# Replacing residues in an antibody Fv against aspartate 1-decarboxylase

Target, bacterial aspartate 1-decarboxylase: MLRQFLMAKIHGGTVTRCDLNYEGSCGLGEELLQASGIRPLEKVLVLNVSTGNRLETYAIRSATRGEIALNGAAARYASPGDKVIIIAFAILSDSEIATHRARILILNDRNQIKSAKLQRVSAR

Starting Fv: VH: EVQLVESGGGLVQPGGSLRLSCAASGFTYNNNYMHWVRQAPGKGLEWVASIRLSKGSTSYADSVKGRFTISADTSKNTAYLQMNSLRAEDTAVYYCAREKDTSSKRVPNDYYLAYWGQGTLVTVSS VL: DIQMTQSPSSLSASVGDRVTITCRASQSITKALAWYQQKPGKAPKLLIYSASSLQSGVPSRFSGSRSGTDFTLTISSLQPEDFATYYCQQTFSDKRTFGQGTKVEIK

The two are predicted to dock like this:
Amino acid sequence: MLRQFLMAKIHGGTVTRCDLNYEGSCGLGEELLQASGIRPLEKVLVLNVSTGNRLETYAIRSATRGEIALNGAAARYASPGDKVIIIAFAILSDSEIATHRARILILNDRNQIKSAKLQRVSAR
Amino acid sequence: EVQLVESGGGLVQPGGSLRLSCAASGFTYNNNYMHWVRQAPGKGLEWVASIRLSKGSTSYADSVKGRFTISADTSKNTAYLQMNSLRAEDTAVYYCAREKDTSSKRVPNDYYLAYWGQGTLVTVSS
Amino acid sequence: DIQMTQSPSSLSASVGDRVTITCRASQSITKALAWYQQKPGKAPKLLIYSASSLQSGVPSRFSGSRSGTDFTLTISSLQPEDFATYYCQQTFSDKRTFGQGTKVEIK
Repeated sequence: MLRQFLMAKIHGGTVTRCDLNYEGSCGLGEELLQASGIRPLEKVLVLNVSTGNRLETYAIRSATRGEIALNGAAARYASPGDKVIIIAFAILSDSEIATHRARILILNDRNQIKSAKLQRVSAR
Repeated sequence: EVQLVESGGGLVQPGGSLRLSCAASGFTYNNNYMHWVRQAPGKGLEWVASIRLSKGSTSYADSVKGRFTISADTSKNTAYLQMNSLRAEDTAVYYCAREKDTSSKRVPNDYYLAYWGQGTLVTVSS
Repeated sequence: DIQMTQSPSSLSASVGDRVTITCRASQSITKALAWYQQKPGKAPKLLIYSASSLQSGVPSRFSGSRSGTDFTLTISSLQPEDFATYYCQQTFSDKRTFGQGTKVEIK
């Protein structure tokens, strides 16, 4: 049996750029990719806390440090300065659940990592 | 011209309190962060605290959390460091520093301390 | 927290020497590293940002490089004004940590 579990959560992100003329994606700065474990082309859910909107897209690497960009059609879901939560999920077999650790990042208002923790799936 | 001027240092007994000020001039943007960095005599640099001047967002080193409070008065472009329950190991030169400013108004930008004040000495002893 | 370990803690060198200072991060910090120079009685001065980018007004004899979690500051030909203490600082997280410093002394 395969079950979906949280893989990574980036909490408190601030949208830095919206680019309607680029391919639909969520651009993430290198520090955010590294700390979250999200890889380019990986599916992400973007929850816009400022507007209540949500969307599914994929991550890309941004060369700009601390960037959280919403590109293409995703750019219609946000404005620069909006607060977002970025979530990625893992599909786990039963044998993988006990060792799985979700990466949870809390960002400051400049998208620097304020805290980072690993959270295991509880037995209960 | 960018200038940072610290004030408020001095001699204080253990358990006492002191308030440092850092006045900034020559900046045209409010989205900058002010930092306090200290250096004990003969020792290296230690980051102490930071604040975003326009929003009051703060962070602290573990060594000072709960004892020191950073604040800002944006109308005066000034940051403050309230130091309570001072200990001998808090003896240091306290520098204020400001991050490299860019012409971009994007929320995250540069995080490097390009501007430093001259420092103010805090001595904690009996 | 991210620890930054500098080496050596001090070195002696002559004018004209090539000097290399190393800073190691306890985890990957990507390129989020700065180098500072501090002369006795003075505030630190930013030399290098983003691991290898030279700050405006800094002489070209200073350079920075990265290999994984190891960062290097190089002075290609030491000058009399370069005798100082050098610090690295990570800016990957909001709790910015400095290395313990490297003192460069005249031989």

The site combines a helical patch of the target (Glu30, Glu31, Gln34, Ala35), a loop bearing Arg65, and a stretch from Asp109 to Lys114. The light chain covers the helical patch, the heavy chain meets target Asp109 and Arg110, and both reach target Arg65 and Gln112.

Antibody residues are marked heavy or light and numbered sequentially along each chain. All structures and binding outcomes here are predictions, with no measurements behind them.

## Step 1: light Phe92Tyr

Light Phe92Tyr is predicted to impair binding severely. In CDR-L3, the phenylalanine rests against target Glu31, Ala35 and Ile113, whereas the variant cannot be placed reliably. This partly nonpolar spot may have no room for an added hydroxyl.

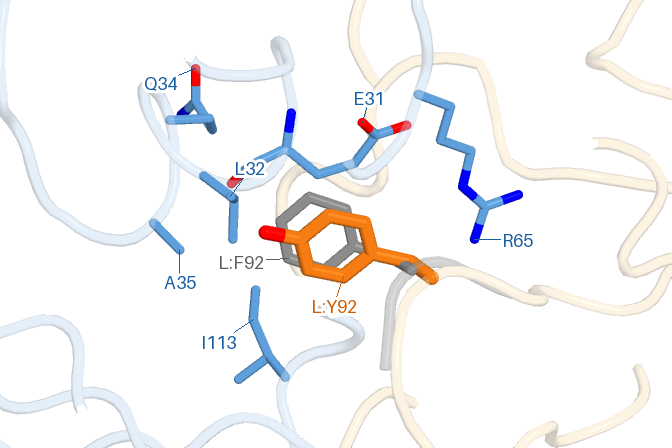
Light Phe92Tyr is overlaid on the earlier pose, with the old side chain gray, the new one orange, and target residues including Glu31, Ala35 and Ile113 blue. Throughout, dashed lines are the polar contacts of just the one model drawn; the discussion ignores those that don't recur across predictions.

## Step 2: light Asp94Glu

With light Asp94Glu, predicted affinity increases greatly, and the replacement is kept. Both residues touch target Lys114 from CDR-L3 and form a backbone hydrogen bond with target Ile113. The longer glutamate also reaches target Asn108 and hydrogen-bonds to it, which may help in this setting.

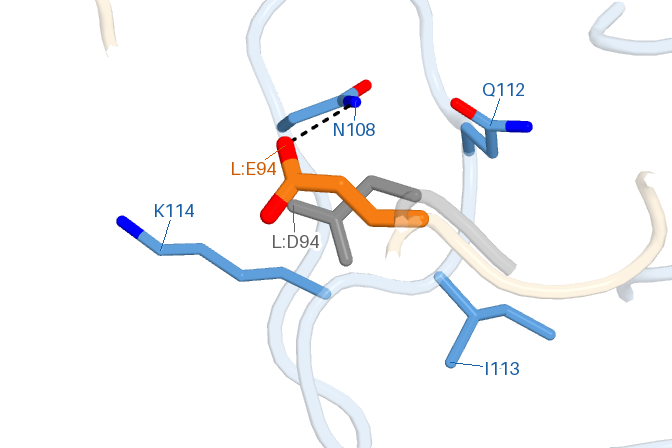
Light Asp94Glu is shown with target Asn108, Ile113 and Lys114.

## Step 3: heavy Tyr111Pro

Computed binding goes down sharply with heavy Tyr111Pro. This CDR-H3 tyrosine lies against target Arg65, Arg110 and Gln112 and hydrogen-bonds to the Arg110 backbone. Proline yields no dependable complex, plausibly because the broad aromatic surface is gone.

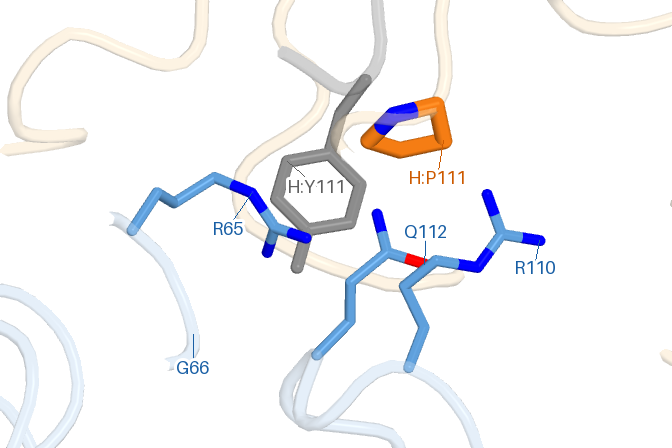
Heavy Tyr111Pro is shown with target Arg65, Arg110 and Gln112.

## Step 4: heavy Tyr33Lys

The predicted effect of heavy Tyr33Lys is strongly negative. The CDR-H1 tyrosine hydrogen-bonds to target Asp109 and leans on target Arg110. With lysine the binding mode is uncertain, perhaps because a positive charge replaces a ring beside that arginine.

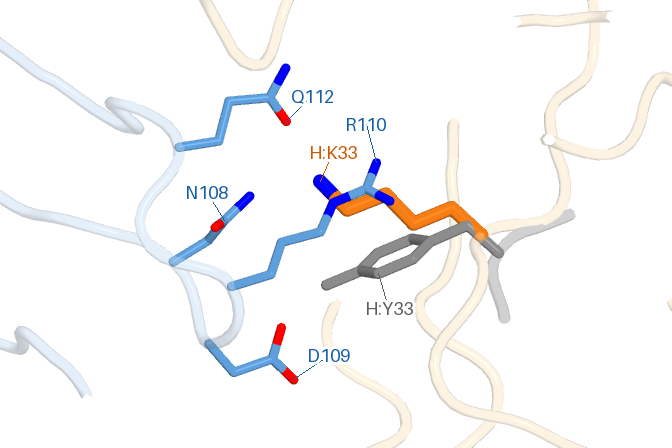
Heavy Tyr33Lys is overlaid on the earlier pose near target Asp109 and Arg110.

## Step 5: light Phe92Gly

Light Phe92Gly is computed to be highly unfavorable. In the best design so far, the ring touches target Glu31, Gln34, Ala35 and Ile113. Glycine has no side chain to fill that space, which probably explains why no trustworthy arrangement emerges.

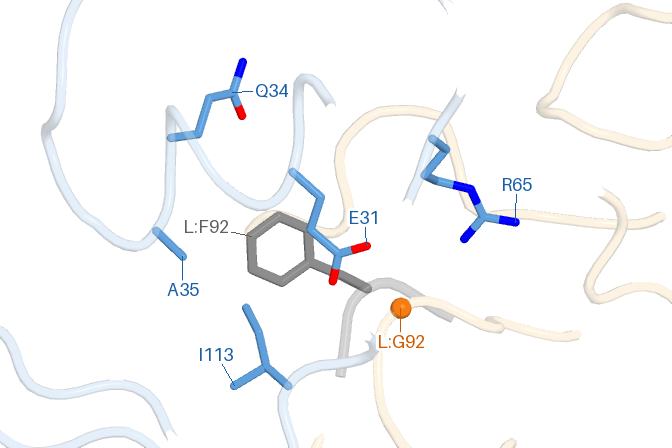
Light Phe92Gly appears beside target Glu31, Gln34, Ala35 and Ile113.

## Step 6: heavy Tyr111Ile

Predicted affinity decreases steeply with heavy Tyr111Ile. The variant has no reliable placement, suggesting that a branched, nonpolar side chain cannot stand in for the flat tyrosine against target Arg65, Arg110 and Gln112.

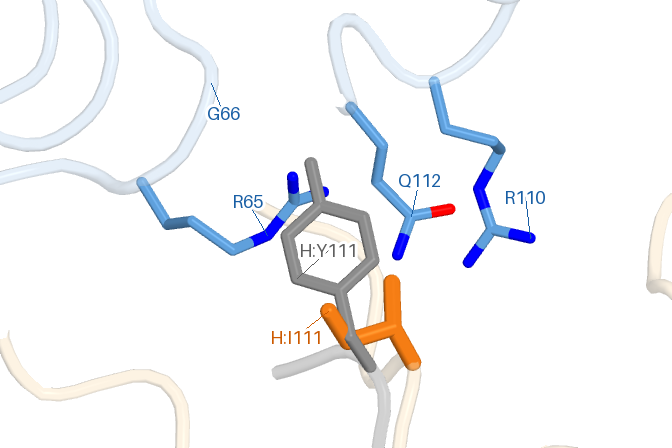
Heavy Tyr111Ile appears beside target Arg65, Arg110 and Gln112.

## Step 7: heavy Tyr112Gln

Heavy Tyr112Gln is predicted to impair binding. The CDR-H3 tyrosine hydrogen-bonds to target Arg65, while the shorter glutamine holds no lasting contact. A new backbone hydrogen bond from heavy Asp110 to that arginine apparently fails to compensate.

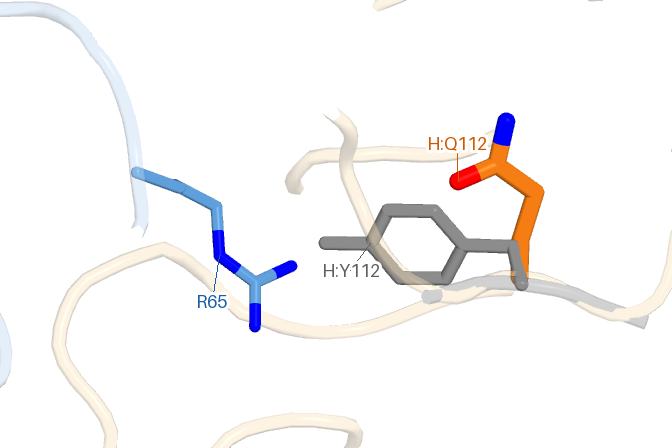
Heavy Tyr112Gln is shown with target Arg65.

## Step 8: heavy Asp110Val

Heavy Asp110Val leaves computed binding about unchanged and is not kept. In CDR-H3, the aspartate only grazes target Arg65 and the valine only grazes target Arg110, so neither side chain seems to contribute much.

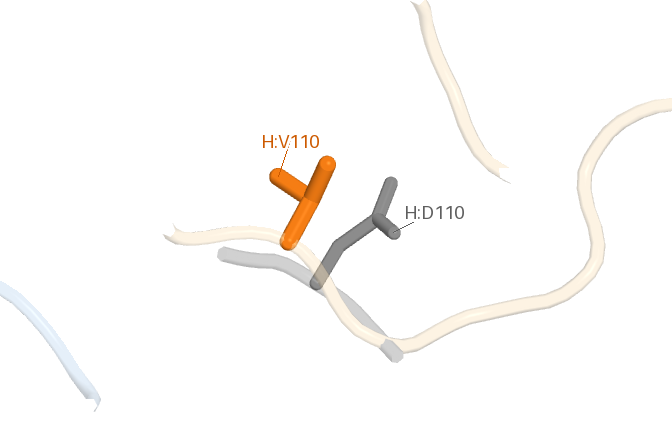
Heavy Asp110Val is shown with no target residue near enough to draw.

## Step 9: light Ala32Arg

For light Ala32Arg, the predicted effect is strongly negative. The small CDR-L1 alanine just brushes target Glu31 and Arg65, and the variant cannot be positioned with confidence. Arginine could in principle pair with the glutamate, but may instead crowd the interface or repel target Arg65.

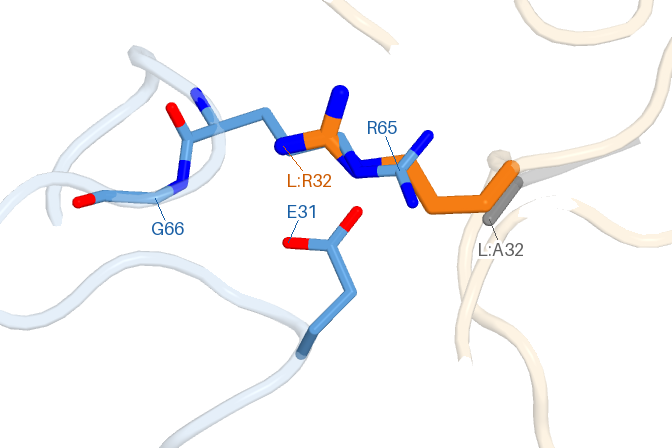
Light Ala32Arg is overlaid on the earlier pose near target Glu31 and Arg65.

## Step 10: heavy Glu99Tyr

With heavy Glu99Tyr, computed binding goes down a long way. The CDR-H3 glutamate forms a salt bridge with target Arg110. Tyrosine leaves the complex ill-defined, probably through lost charge pairing, added bulk or both.

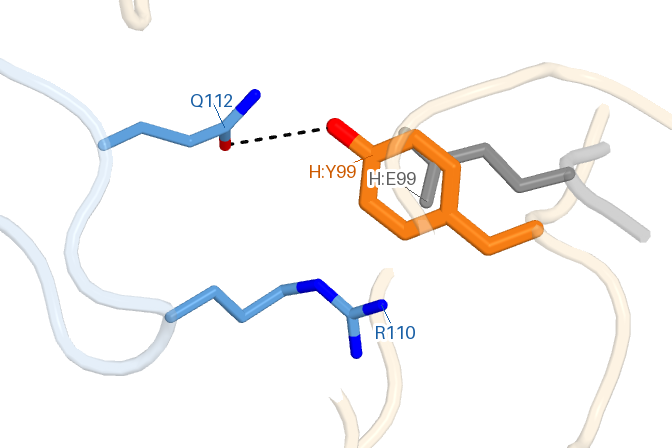
Heavy Glu99Tyr appears beside target Arg110 and Gln112.

## Step 11: light Ser93Val

Light Ser93Val is predicted to improve binding and joins the best design so far. Valine preserves this CDR-L3 position's backbone hydrogen bond to target Gln112 and also nestles against target Ile113. That nonpolar pairing is the likely benefit.

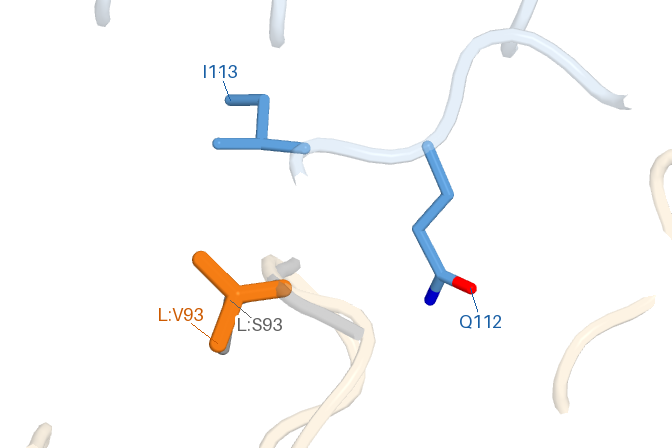
Light Ser93Val is shown with target Gln112 and Ile113.

## Step 12: light Glu94Trp

Light Glu94Trp is computed to be very unfavorable. Tryptophan retains the backbone bond to target Ile113, touches target Gln112 and bonds to the backbone of target Lys114, but gives up target Asn108. Nearby, light Thr91 and Val93 lose their backbone bonds to target Gln112, and light Phe92 parts from target Gln34. The bulky ring seems to unsettle the loop.

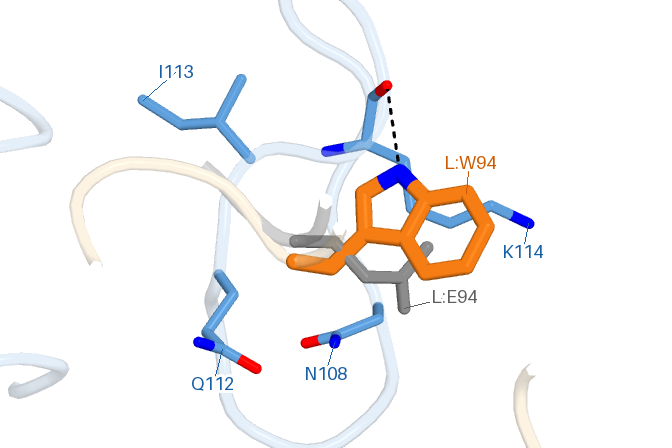
Light Glu94Trp appears beside target Asn108, Gln112, Ile113 and Lys114.

## Step 13: light Thr30Asn

Predicted affinity decreases with light Thr30Asn. The CDR-L1 threonine touches target Glu30, Glu31 and Gln34 and hydrogen-bonds to Glu31. Asparagine leaves target Glu30 and moves its hydrogen bond to target Gln34. Light Ser28 also bonds to that glutamine, but both it and light Phe92 stop packing there. The new bonds apparently do not repay the lost fit.

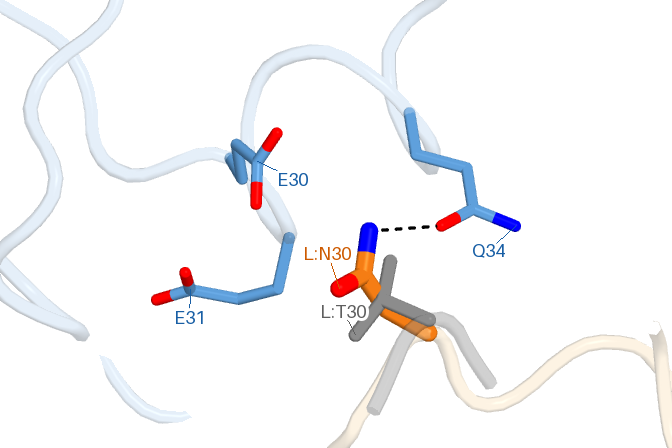
Light Thr30Asn is shown with target Glu30, Glu31 and Gln34.

## Step 14: light Arg96Tyr

Computed binding goes up with light Arg96Tyr, which is carried forward. The CDR-L3 arginine holds a positive charge near target Arg110, whereas tyrosine hydrogen-bonds to target Arg110 and Gln112, probably turning repulsion into attraction. Elsewhere, heavy Arg106 meets target Pro80 and heavy Val107 meets target Thr14, while light Phe92 loses touch with target Gln34.

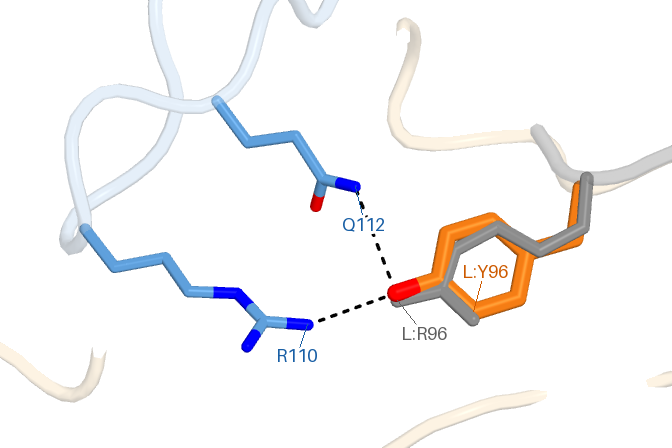
Light Arg96Tyr appears beside target Arg110 and Gln112.

## Step 15: heavy Tyr33Ser

Heavy Tyr33Ser is predicted to impair binding greatly. Serine hydrogen-bonds to target Arg110, and heavy Arg52 now touches that residue, but the ring's packing and its bond to target Asp109 disappear. Heavy Asp110 and light Tyr96 also lose hydrogen bonds to target Arg110, as does light Val93 to target Gln112. The tyrosine may help organize this network.

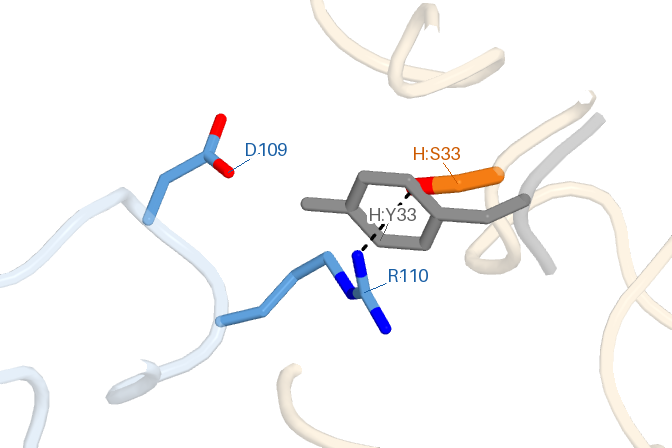
Heavy Tyr33Ser is shown with target Asp109 and Arg110.

## Step 16: heavy Tyr111Lys

The predicted effect of heavy Tyr111Lys is severely negative. As with proline and isoleucine, no credible complex emerges. Losing the ring is the likely common cause, and a positive charge near target Arg65 and Arg110 may add to it.

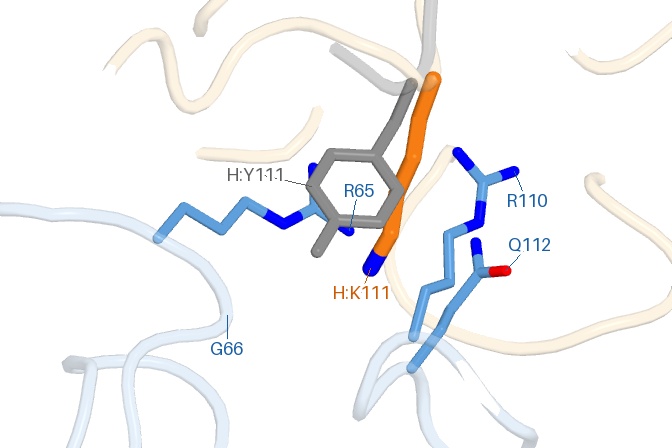
Heavy Tyr111Lys is overlaid on the earlier pose near target Arg65, Arg110 and Gln112.

## Step 17: light Glu94Asp

Predicted affinity holds roughly steady with light Glu94Asp, so glutamate stays. Aspartate retains target Ile113 and Lys114 and touches target Gln112, but loses target Asn108, while light Val93 loses its backbone bond to target Gln112. The contacts do not explain why this exchange matters so much in step 2 and so little here, though the neighboring residues have changed.

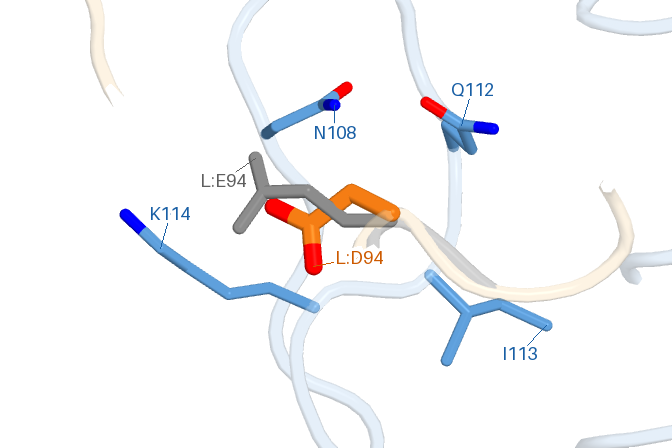
Light Glu94Asp appears beside target Asn108, Gln112, Ile113 and Lys114.

## The resulting design

The best design overall carries light Ser93Val, Asp94Glu and Arg96Tyr. Its predicted binding is far better than that of the starting Fv, and its interface is modelled with confidence.

Final Fv: VH: EVQLVESGGGLVQPGGSLRLSCAASGFTYNNNYMHWVRQAPGKGLEWVASIRLSKGSTSYADSVKGRFTISADTSKNTAYLQMNSLRAEDTAVYYCAREKDTSSKRVPNDYYLAYWGQGTLVTVSS VL: DIQMTQSPSSLSASVGDRVTITCRASQSITKALAWYQQKPGKAPKLLIYSASSLQSGVPSRFSGSRSGTDFTLTISSLQPEDFATYYCQQTFVEKYTFGQGTKVEIK

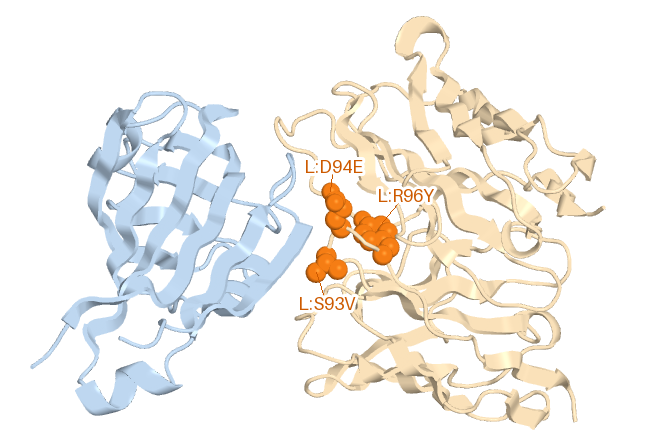
The final complex shows the target in pale blue and the Fv in pale orange, with side chains that differ from the start as orange spheres.

## What this target wants from a binder

Around target Arg65, Asp109 and Arg110, the predictions favor tyrosines at heavy 33, 111 and 112 and light 96, offering packing or hydrogen bonds, with glutamate at heavy 99 for the salt bridge. Along the helical patch they favor threonine at light 30, a small residue at light 32 and phenylalanine at light 92.

Beside target Gln112 and Ile113, they favor CDR-L3 backbone hydrogen bonding, a compact nonpolar valine at light 93 and an acidic residue at light 94, where glutamate's advantage appears to depend on context. Heavy 110 accepts either aspartate or valine.

The predictions argue against placing positive charge near target Arg65 or Arg110, removing the interface's aromatic rings, and adding bulk at light 32, a hydroxyl at light 92 or a large ring at light 94.